The surface this nanobody covers combines a helix, a stretch of strand and the adjoining loops, with oily side chains lying close to acidic ones. It belongs to a putative pterin-4-alpha-carbinolamine dehydratase from Halomonas, and the sequence may represent just one domain.

Target: MADHETSPSQAAEPMTLEACMKEAEALPEWQIIDRDGIMKLTRRFTFSDFAQALAFTQRVGDLAEQANHHPKITTQWGEARVTWWSHDKGGLCHDDFTLAARTDEVAK

Starting nanobody: QVQLQESGGGLVQAGGSLRLSCAASGYDFSTYLVGWYRQAPGKEREFVAAILGGRITSYADSVKGRFTISRDNAKNTVYLQMNSLKPEDTAVYYCAAWDIILNSNKYWGQGTQVTVSS

Predicted starting complex, target first:
Amino acid sequence: MADHETSPSQAAEPMTLEACMKEAEALPEWQIIDRDGIMKLTRRFTFSDFAQALAFTQRVGDLAEQANHHPKITTQWGEARVTWWSHDKGGLCHDDFTLAARTDEVAK
Amino acid sequence: QVQLQESGGGLVQAGGSLRLSCAASGYDFSTYLVGWYRQAPGKEREFVAAILGGRITSYADSVKGRFTISRDNAKNTVYLQMNSLKPEDTAVYYCAAWDIILNSNKYWGQGTQVTVSS
Repeated sequence: MADHETSPSQAAEPMTLEACMKEAEALPEWQIIDRDGIMKLTRRFTFSDFAQALAFTQRVGDLAEQANHHPKITTQWGEARVTWWSHDKGGLCHDDFTLAARTDEVAK
Repeated sequence: QVQLQESGGGLVQAGGSLRLSCAASGYDFSTYLVGWYRQAPGKEREFVAAILGGRITSYADSVKGRFTISRDNAKNTVYLQMNSLKPEDTAVYYCAAWDIILNSNKYWGQGTQVTVSS
């Protein structure tokens, strides 16, 4: 329960696990995970060094700003992990899968 | 290498119950997404139930209220409790698991036959 007396909305519920599994068929390198009861969509990307991992992180950041929808990105030497979910829904929505697919494109 | 073993299938009268098990060997799959699917002769394989983590579940409409998926992490096993079985539940039941740590592959078991007679 967030705040019950501030601007409540009737936002659509997040997708069911079955619906997420169907959408994920197009994204074979992404995993649906459970973090504290919240479904999230995550993928690890690997690179030859930190500079390449950081450049990729910047491209994902640009994508997120254009979409006005933001992931968690963890960047370290040779690796970046990108995690999408819809904070206001407490789970996964179709846009998270669309943005995951676009994340794969900017990794190329 | 992940290997999945289904068990618990068999012949049962309509109205009866069976519990299917999906056990993994070689790896701890306690945090994996695990699903049960079934395939009747002449039909496409269809979703039955799935569990993610310890508490996020989903069920096909045709089995809601009759089937329960659960997980015993100590035994590295996922169960499908099937109650109030109907002849329409007759199928080969498969478990599947997804492992993204080593690769993002979907792993299938060999299947277990469930036959519900009237």

Every structure and binding change here is a computer prediction, not an experimental observation. Numbering runs sequentially along each chain, without an antibody scheme. Each variant mutates the running best, initially the starting nanobody, and is compared with it.

## Variant 1: Ala50Leu/Gly54Asn

In the binder's CDR2 loop, Ala50 rests against target Leu17 and Met21, while Gly54 grazes target Asp34. Here is the prediction for Ala50Leu/Gly54Asn: binding is sharply down. No reliable bound structure emerges. Leucine may be too bulky here, though losing a flexible glycine could also matter.

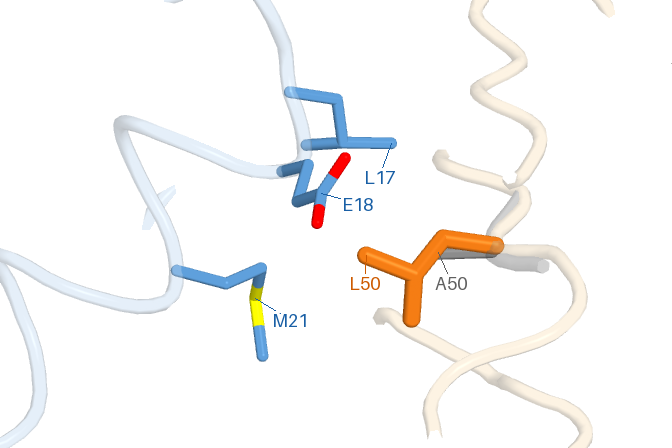
Ala50Leu beside target Leu17, Glu18 and Met21, with the old side chain gray, the new one orange and target residues blue. These views use one predicted model apiece and draw its polar contacts as dashes; some don't hold up in repeat predictions, and the text doesn't count them.

## Variant 2: Asp99Leu/Asn105Ala

Neither CDR3 residue makes steady contact with the target. The modelled grip of this variant tightens, and it becomes the running best. Leu99 still has no steady partner and Ala105 only brushes target Pro28, so the contacts leave the gain unexplained.

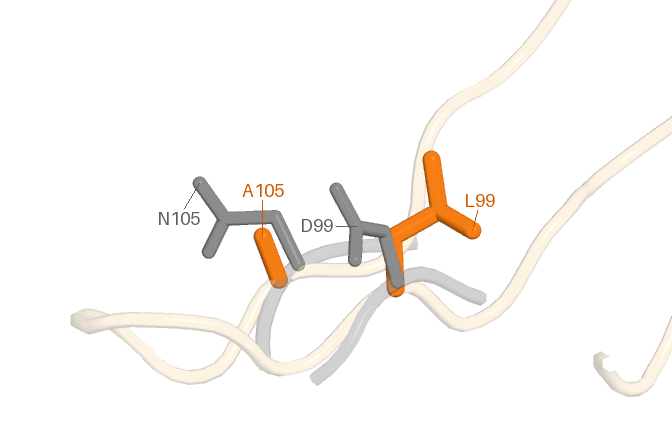
Asp99Leu/Asn105Ala, with no target residue near enough to draw.

## Variant 3: Leu33Ala/Trp98Gln

Leu33 in CDR1 touches target Leu17, Met21 and Ile32, and Trp98 in CDR3 leans on that same methionine. In comparison to the running best, this binder shows a large predicted gain in affinity, and both mutations carry forward.

Ala33 keeps only target Met21. Gln98 lies against target Ile32 and hydrogen-bonds to the backbone of target Trp30 and Ile32. Trading bulk for well-placed polar bonds may outweigh the lost contacts, which include binder Ser104's hydrogen bond to target Glu29. Neither mutation can claim the credit alone.

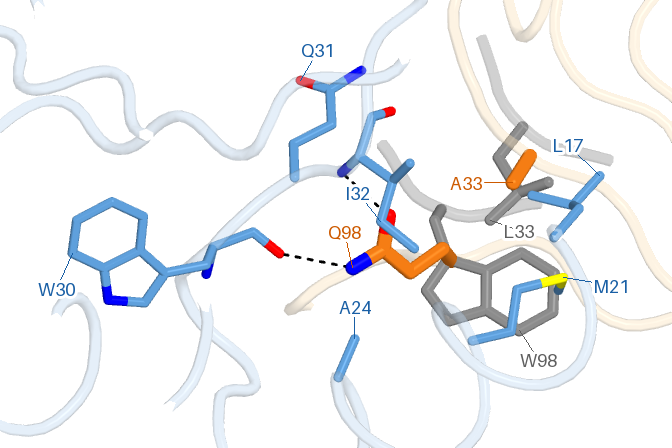
Leu33Ala/Trp98Gln with target Leu17, Met21, Trp30 and Ile32.

## Variant 4: Ile51Gln/Ile56Ala

In CDR2, Ile51 skims target Leu17, while Ile56 spans target Leu17, Asp34, Gly37 and Met39. The computed call is that binding falls steeply. Gln51 remains marginal, Ala56 reaches only the leucine, and the binder shifts, losing helix contacts as CDR1 settles against the strand. Alanine probably leaves too much space unfilled.

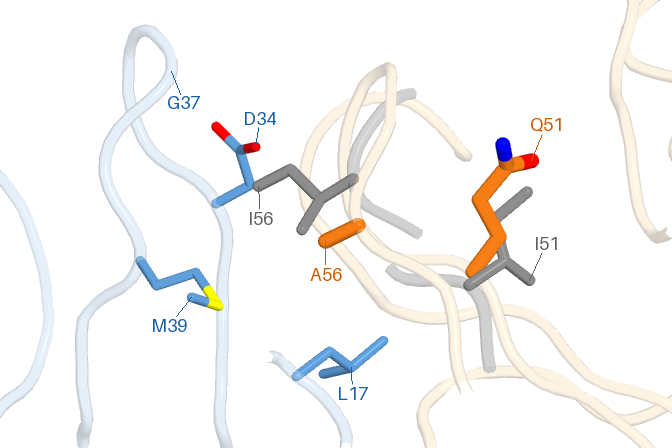
Ile51Gln/Ile56Ala with target Leu17, Asp34, Gly37 and Met39.

## Variant 5: Ser58Arg/Gln98Val

Ser58 in CDR2 touches target Leu17 and Glu18, hydrogen-bonding to the latter's backbone. Gln98 bonds to the backbone of target Trp30 and Ile32. The predicted grip loosens greatly, and the binder finds no dependable placement. Valine's side chain cannot hydrogen-bond and arginine is far longer than serine, so both anchors may be disrupted.

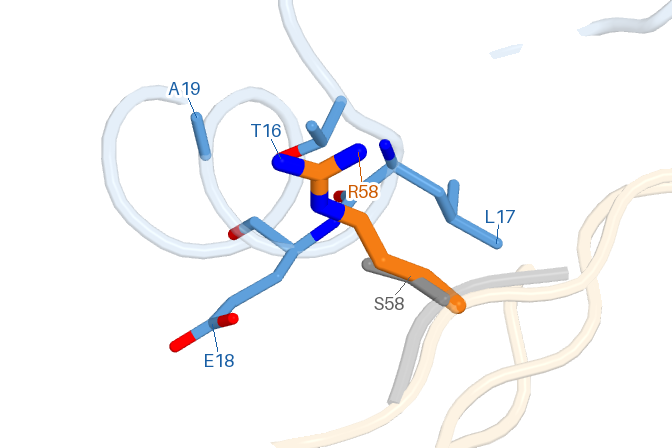
Ser58Arg overlaid on the running best's pose, near target Thr16, Leu17 and Glu18.

## Variant 6: Ser58Met

Here only Ser58, with its bond to target Glu18, changes. Against the running best, the model shows a large loss of affinity. Met58 still touches target Leu17 and Glu18, but the hydrogen bond is gone and the binder slips, giving up other helix contacts. Oily bulk appears to be a poor substitute for a small hydroxyl.

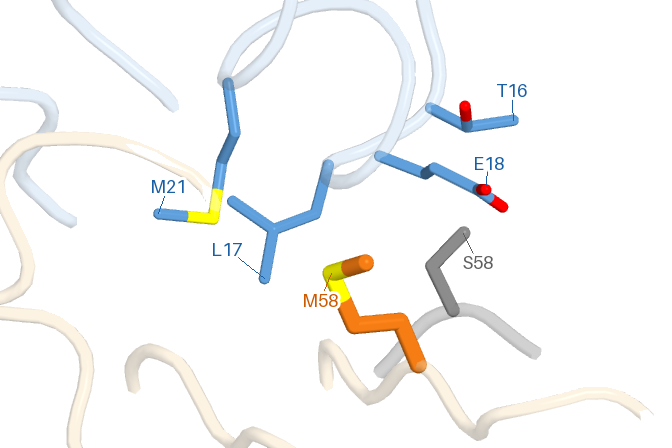
Ser58Met with target Thr16, Leu17, Glu18 and Met21.

## Variant 7: Ala33Met/Ser58Ile

Ala33 sits against target Met21, and Ser58 against target Leu17 and Glu18. The forecast for this pair is that binding is far down. Met33 adds target Ile32, but Ile58 touches only the glutamate, without a hydrogen bond, and the binder shifts. Losing serine could explain this by itself, leaving Met33's effect uncertain.

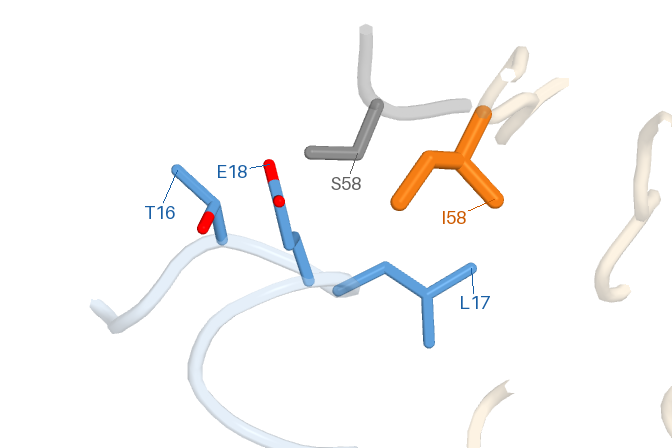
Ser58Ile with target Thr16, Leu17 and Glu18.

## Variant 8: Ile56Val/Ser58Lys

Ile56 covers the patch around target Met39, while Ser58 holds the backbone of target Glu18. The computed grip slackens drastically, with no trustworthy complex to inspect. Lysine might seem a natural partner for glutamate, but it probably cannot mimic serine's short backbone bond. Trimming Ile56 may add to the cost.

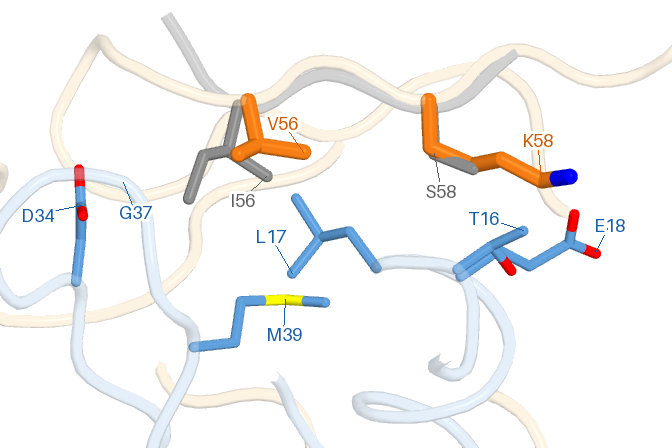
Ile56Val/Ser58Lys overlaid on the running best's pose, near target Leu17, Glu18, Asp34 and Met39.

## Variant 9: Gly53Ala/Ile100Glu

Gly53 in CDR2 brushes target Asp34, and Ile100 in CDR3 brushes target Pro28 and Glu29. Compared with the running best, this binder shows a predicted loss of affinity. Ala53 presses against the aspartate, while Glu100 only skims target Pro28 through Gln31. Repulsion from target Glu29 is plausible, as is a cost for replacing glycine.

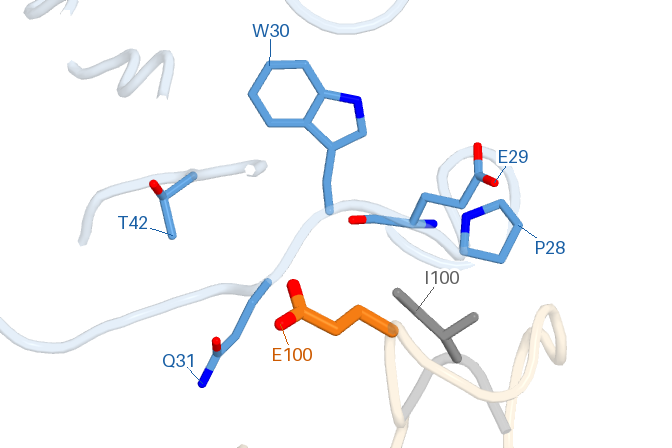
Ile100Glu with target Pro28, Glu29, Trp30 and Gln31.

## Variant 10: Ala50Pro/Ser58Gly

Both original residues touch target Leu17, and Ser58 also bonds to target Glu18. The model's call is that binding drops heavily. It cannot place the binder with confidence. Proline may distort the base of CDR2, and glycine, though small, has no hydroxyl to offer.

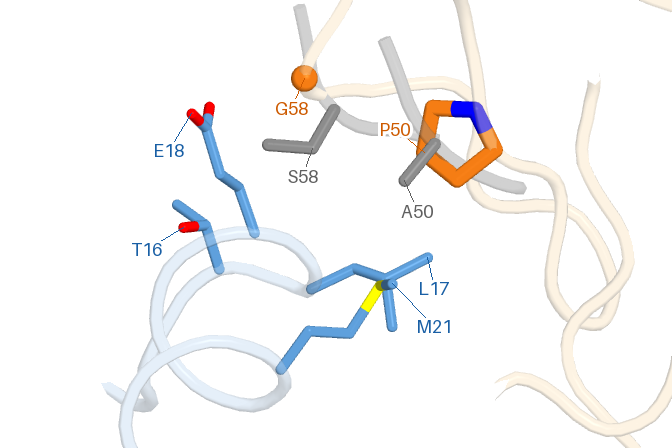
Ala50Pro/Ser58Gly with target Thr16, Leu17, Glu18 and Met21.

## Variant 11: Arg55Lys/Ile56Tyr

Arg55 in CDR2 grazes target Asp36 and Gly37, next to Ile56's patch of Leu17, Asp34, Gly37 and Met39 on the target. The modelled grip becomes much looser. Lys55 skims only the glycine. Tyr56 hydrogen-bonds to that glycine's backbone but loses target Asp34, and the binder shifts, shedding helix contacts. The ring may be too large to sit as isoleucine does.

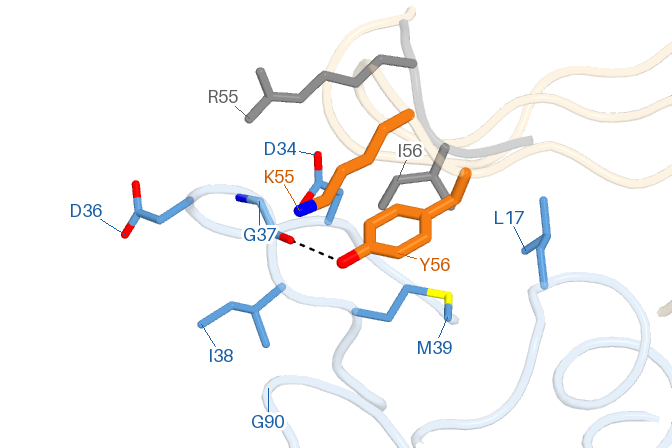
Arg55Lys/Ile56Tyr with target Leu17, Asp34, Asp36, Gly37 and Met39.

## Variant 12: Ile100Ala

Ile100 has only glancing contact with target Pro28 and Glu29. Relative to the running best, this binder shows a computed gain in affinity and takes its place.

Ala100 nestles against target Glu29, Trp30 and Gln31, and its backbone hydrogen-bonds to that glutamine. Binder Gln98 also gains bonds to target Gln31. A smaller side chain seems to let CDR3 come close enough to use its backbone.

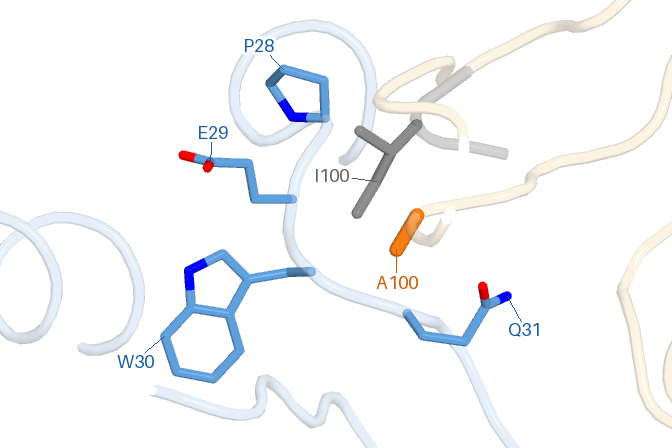
Ile100Ala with target Pro28, Glu29, Trp30 and Gln31.

## Variant 13: Tyr32Val

Tyr32 in CDR1 lies against target Gln31. The prediction here is that binding is about flat, so tyrosine stays. Val32 hardly reaches the glutamine, suggesting that the ring's contact contributes little.

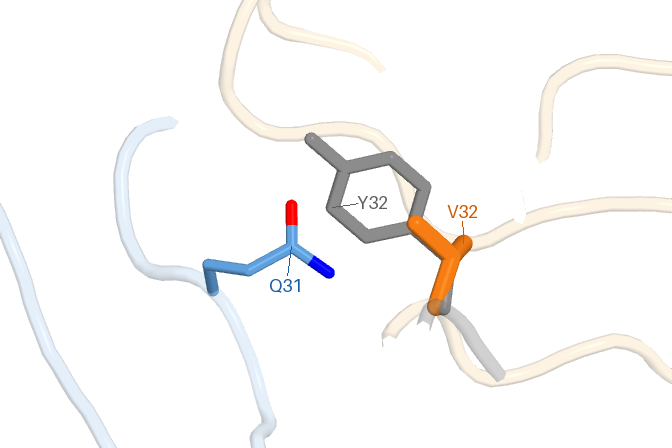
Tyr32Val with target Gln31.

## Variant 14: Gly53Ser/Tyr59Arg

In CDR2, Gly53 skims target Asp34 and Tyr59 skims target Glu18. The predicted grip loosens. Ser53 hydrogen-bonds to the aspartate, while Arg59 finds no steady partner. Target Gln31 gains bonds to binder Thr31 but loses those to binder Gln98, an exchange that may cost more than the serine adds.

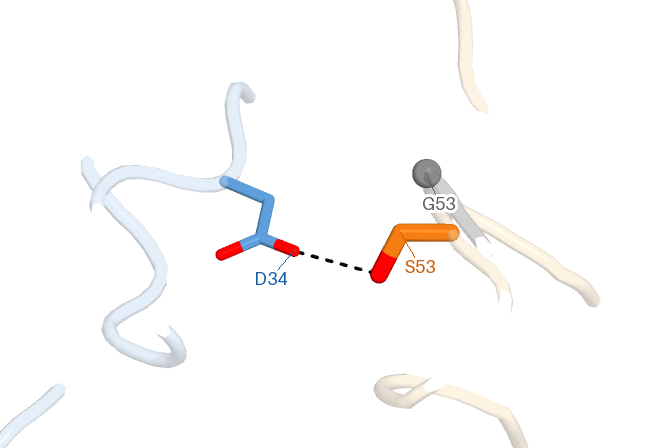
Gly53Ser with target Asp34.

## Variant 15: Ser104Arg

Ser104 in CDR3 only grazes target Pro28. Next to the running best, this binder shows a modelled loss of affinity. Arg104 makes the same faint contact, so the interface offers no clear explanation.

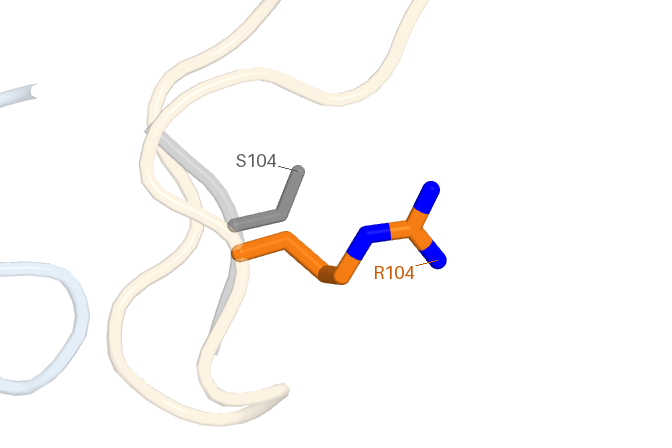
Ser104Arg, with no target residue near enough to draw.

## Variant 16: Lys106Phe

Lys106 in CDR3 forms a salt bridge with target Glu25. The computed call: binding is down. Phe106 lies against target Met21 and Glu25 but cannot pair charges, and binder Gln98 loses its bonds to target Gln31 and its packing against target Ile32. Either the missing bridge or the disturbed glutamine could be responsible.

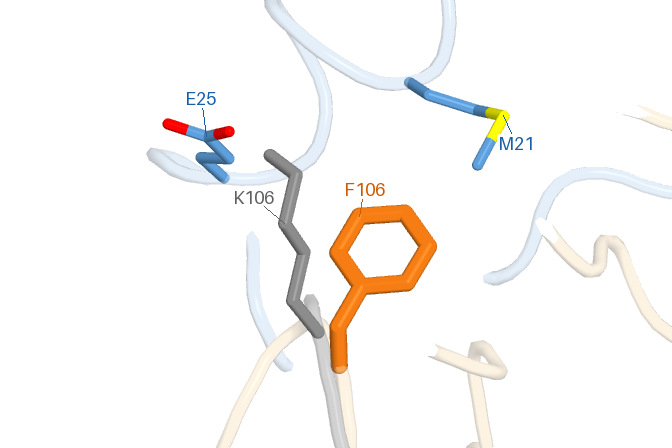
Lys106Phe with target Met21 and Glu25.

## Variant 17: Thr31Asn

Thr31 in CDR1 has no steady target partner. The modelled grip neither tightens nor loosens appreciably, and threonine stays. Asn31 just brushes target Ile32, consistent with a position on the fringe of the interface.

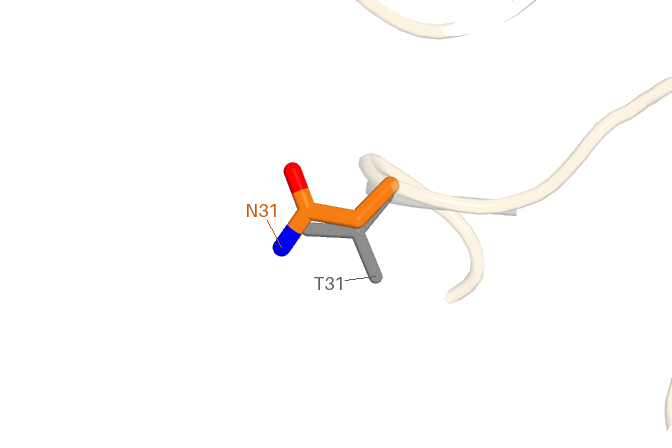
Thr31Asn, with no target residue near enough to draw.

## Variant 18: Ser104Arg/Lys106Phe

This pair replaces the serine grazing target Pro28 and the lysine bridging to target Glu25. In comparison to the running best, predicted affinity is essentially unchanged, although each mutation alone lowered it. The pair is not kept.

Arg104 remains marginal and Phe106 again meets target Met21 and Glu25. This time binder Gln98 keeps its contacts and binder Ala105 settles against target Pro28, which may offset the missing salt bridge.

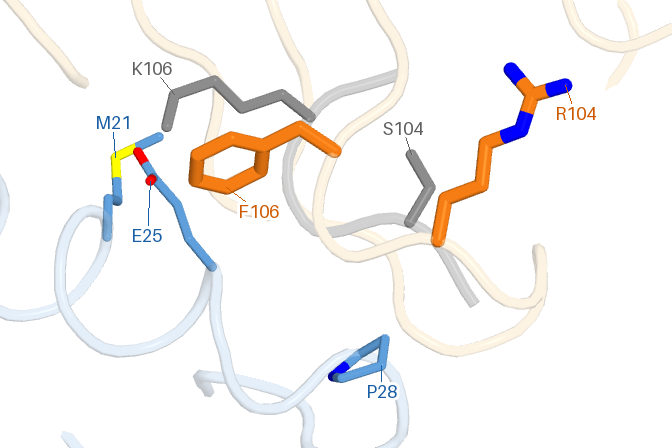
Ser104Arg/Lys106Phe with target Met21, Glu25 and Pro28.

## What this target wants

The overall best is variant 12, carrying Leu33Ala/Trp98Gln/Asp99Leu/Ile100Ala/Asn105Ala. Its interface is confidently modelled, and it is predicted to bind far better than the start.

Final nanobody: QVQLQESGGGLVQAGGSLRLSCAASGYDFSTYAVGWYRQAPGKEREFVAAILGGRITSYADSVKGRFTISRDNAKNTVYLQMNSLKPEDTAVYYCAAQLAILNSAKYWGQGTQVTVSS

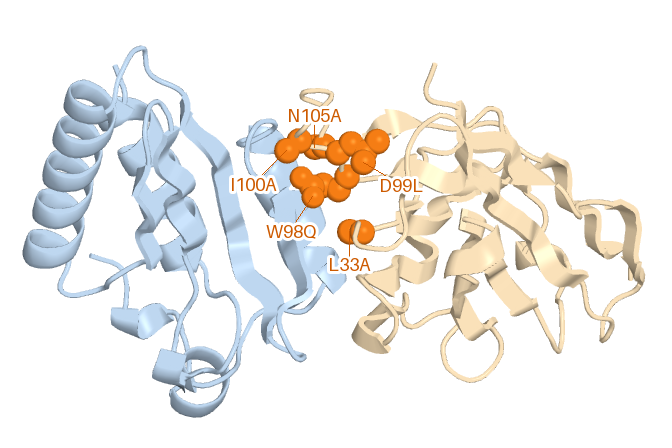
The whole final complex, with the target pale blue, the binder pale orange and side chains that differ from the start as orange spheres.

In CDR2, the predictions favor a small Ala50 against target Leu17, the oily Leu52 and Ile56 reaching from that leucine to target Met39, and Ser58's hydroxyl at the backbone of target Glu18. Every variant changing binder position 50, 56 or 58 fares far worse, though only Ser58Met isolates the cause, and Leu52 was never varied.

In CDR3, they favor a polar Gln98 and a compact Ala100 that can hydrogen-bond along target Trp30 to Ile32, accompanied in CDR1 by a small Ala33 over target Met21. Lys106's salt bridge to target Glu25 looks useful but replaceable in the right company, and binder positions 31 and 32 tolerate the substitutions tried.

The predictions argue against replacing Ser58, resizing Ile56 or crowding position 50, and more tentatively against replacing Gly53 or putting an acid at position 100. They also discourage adding a contact at the price of shifting the binder's hold on the target helix.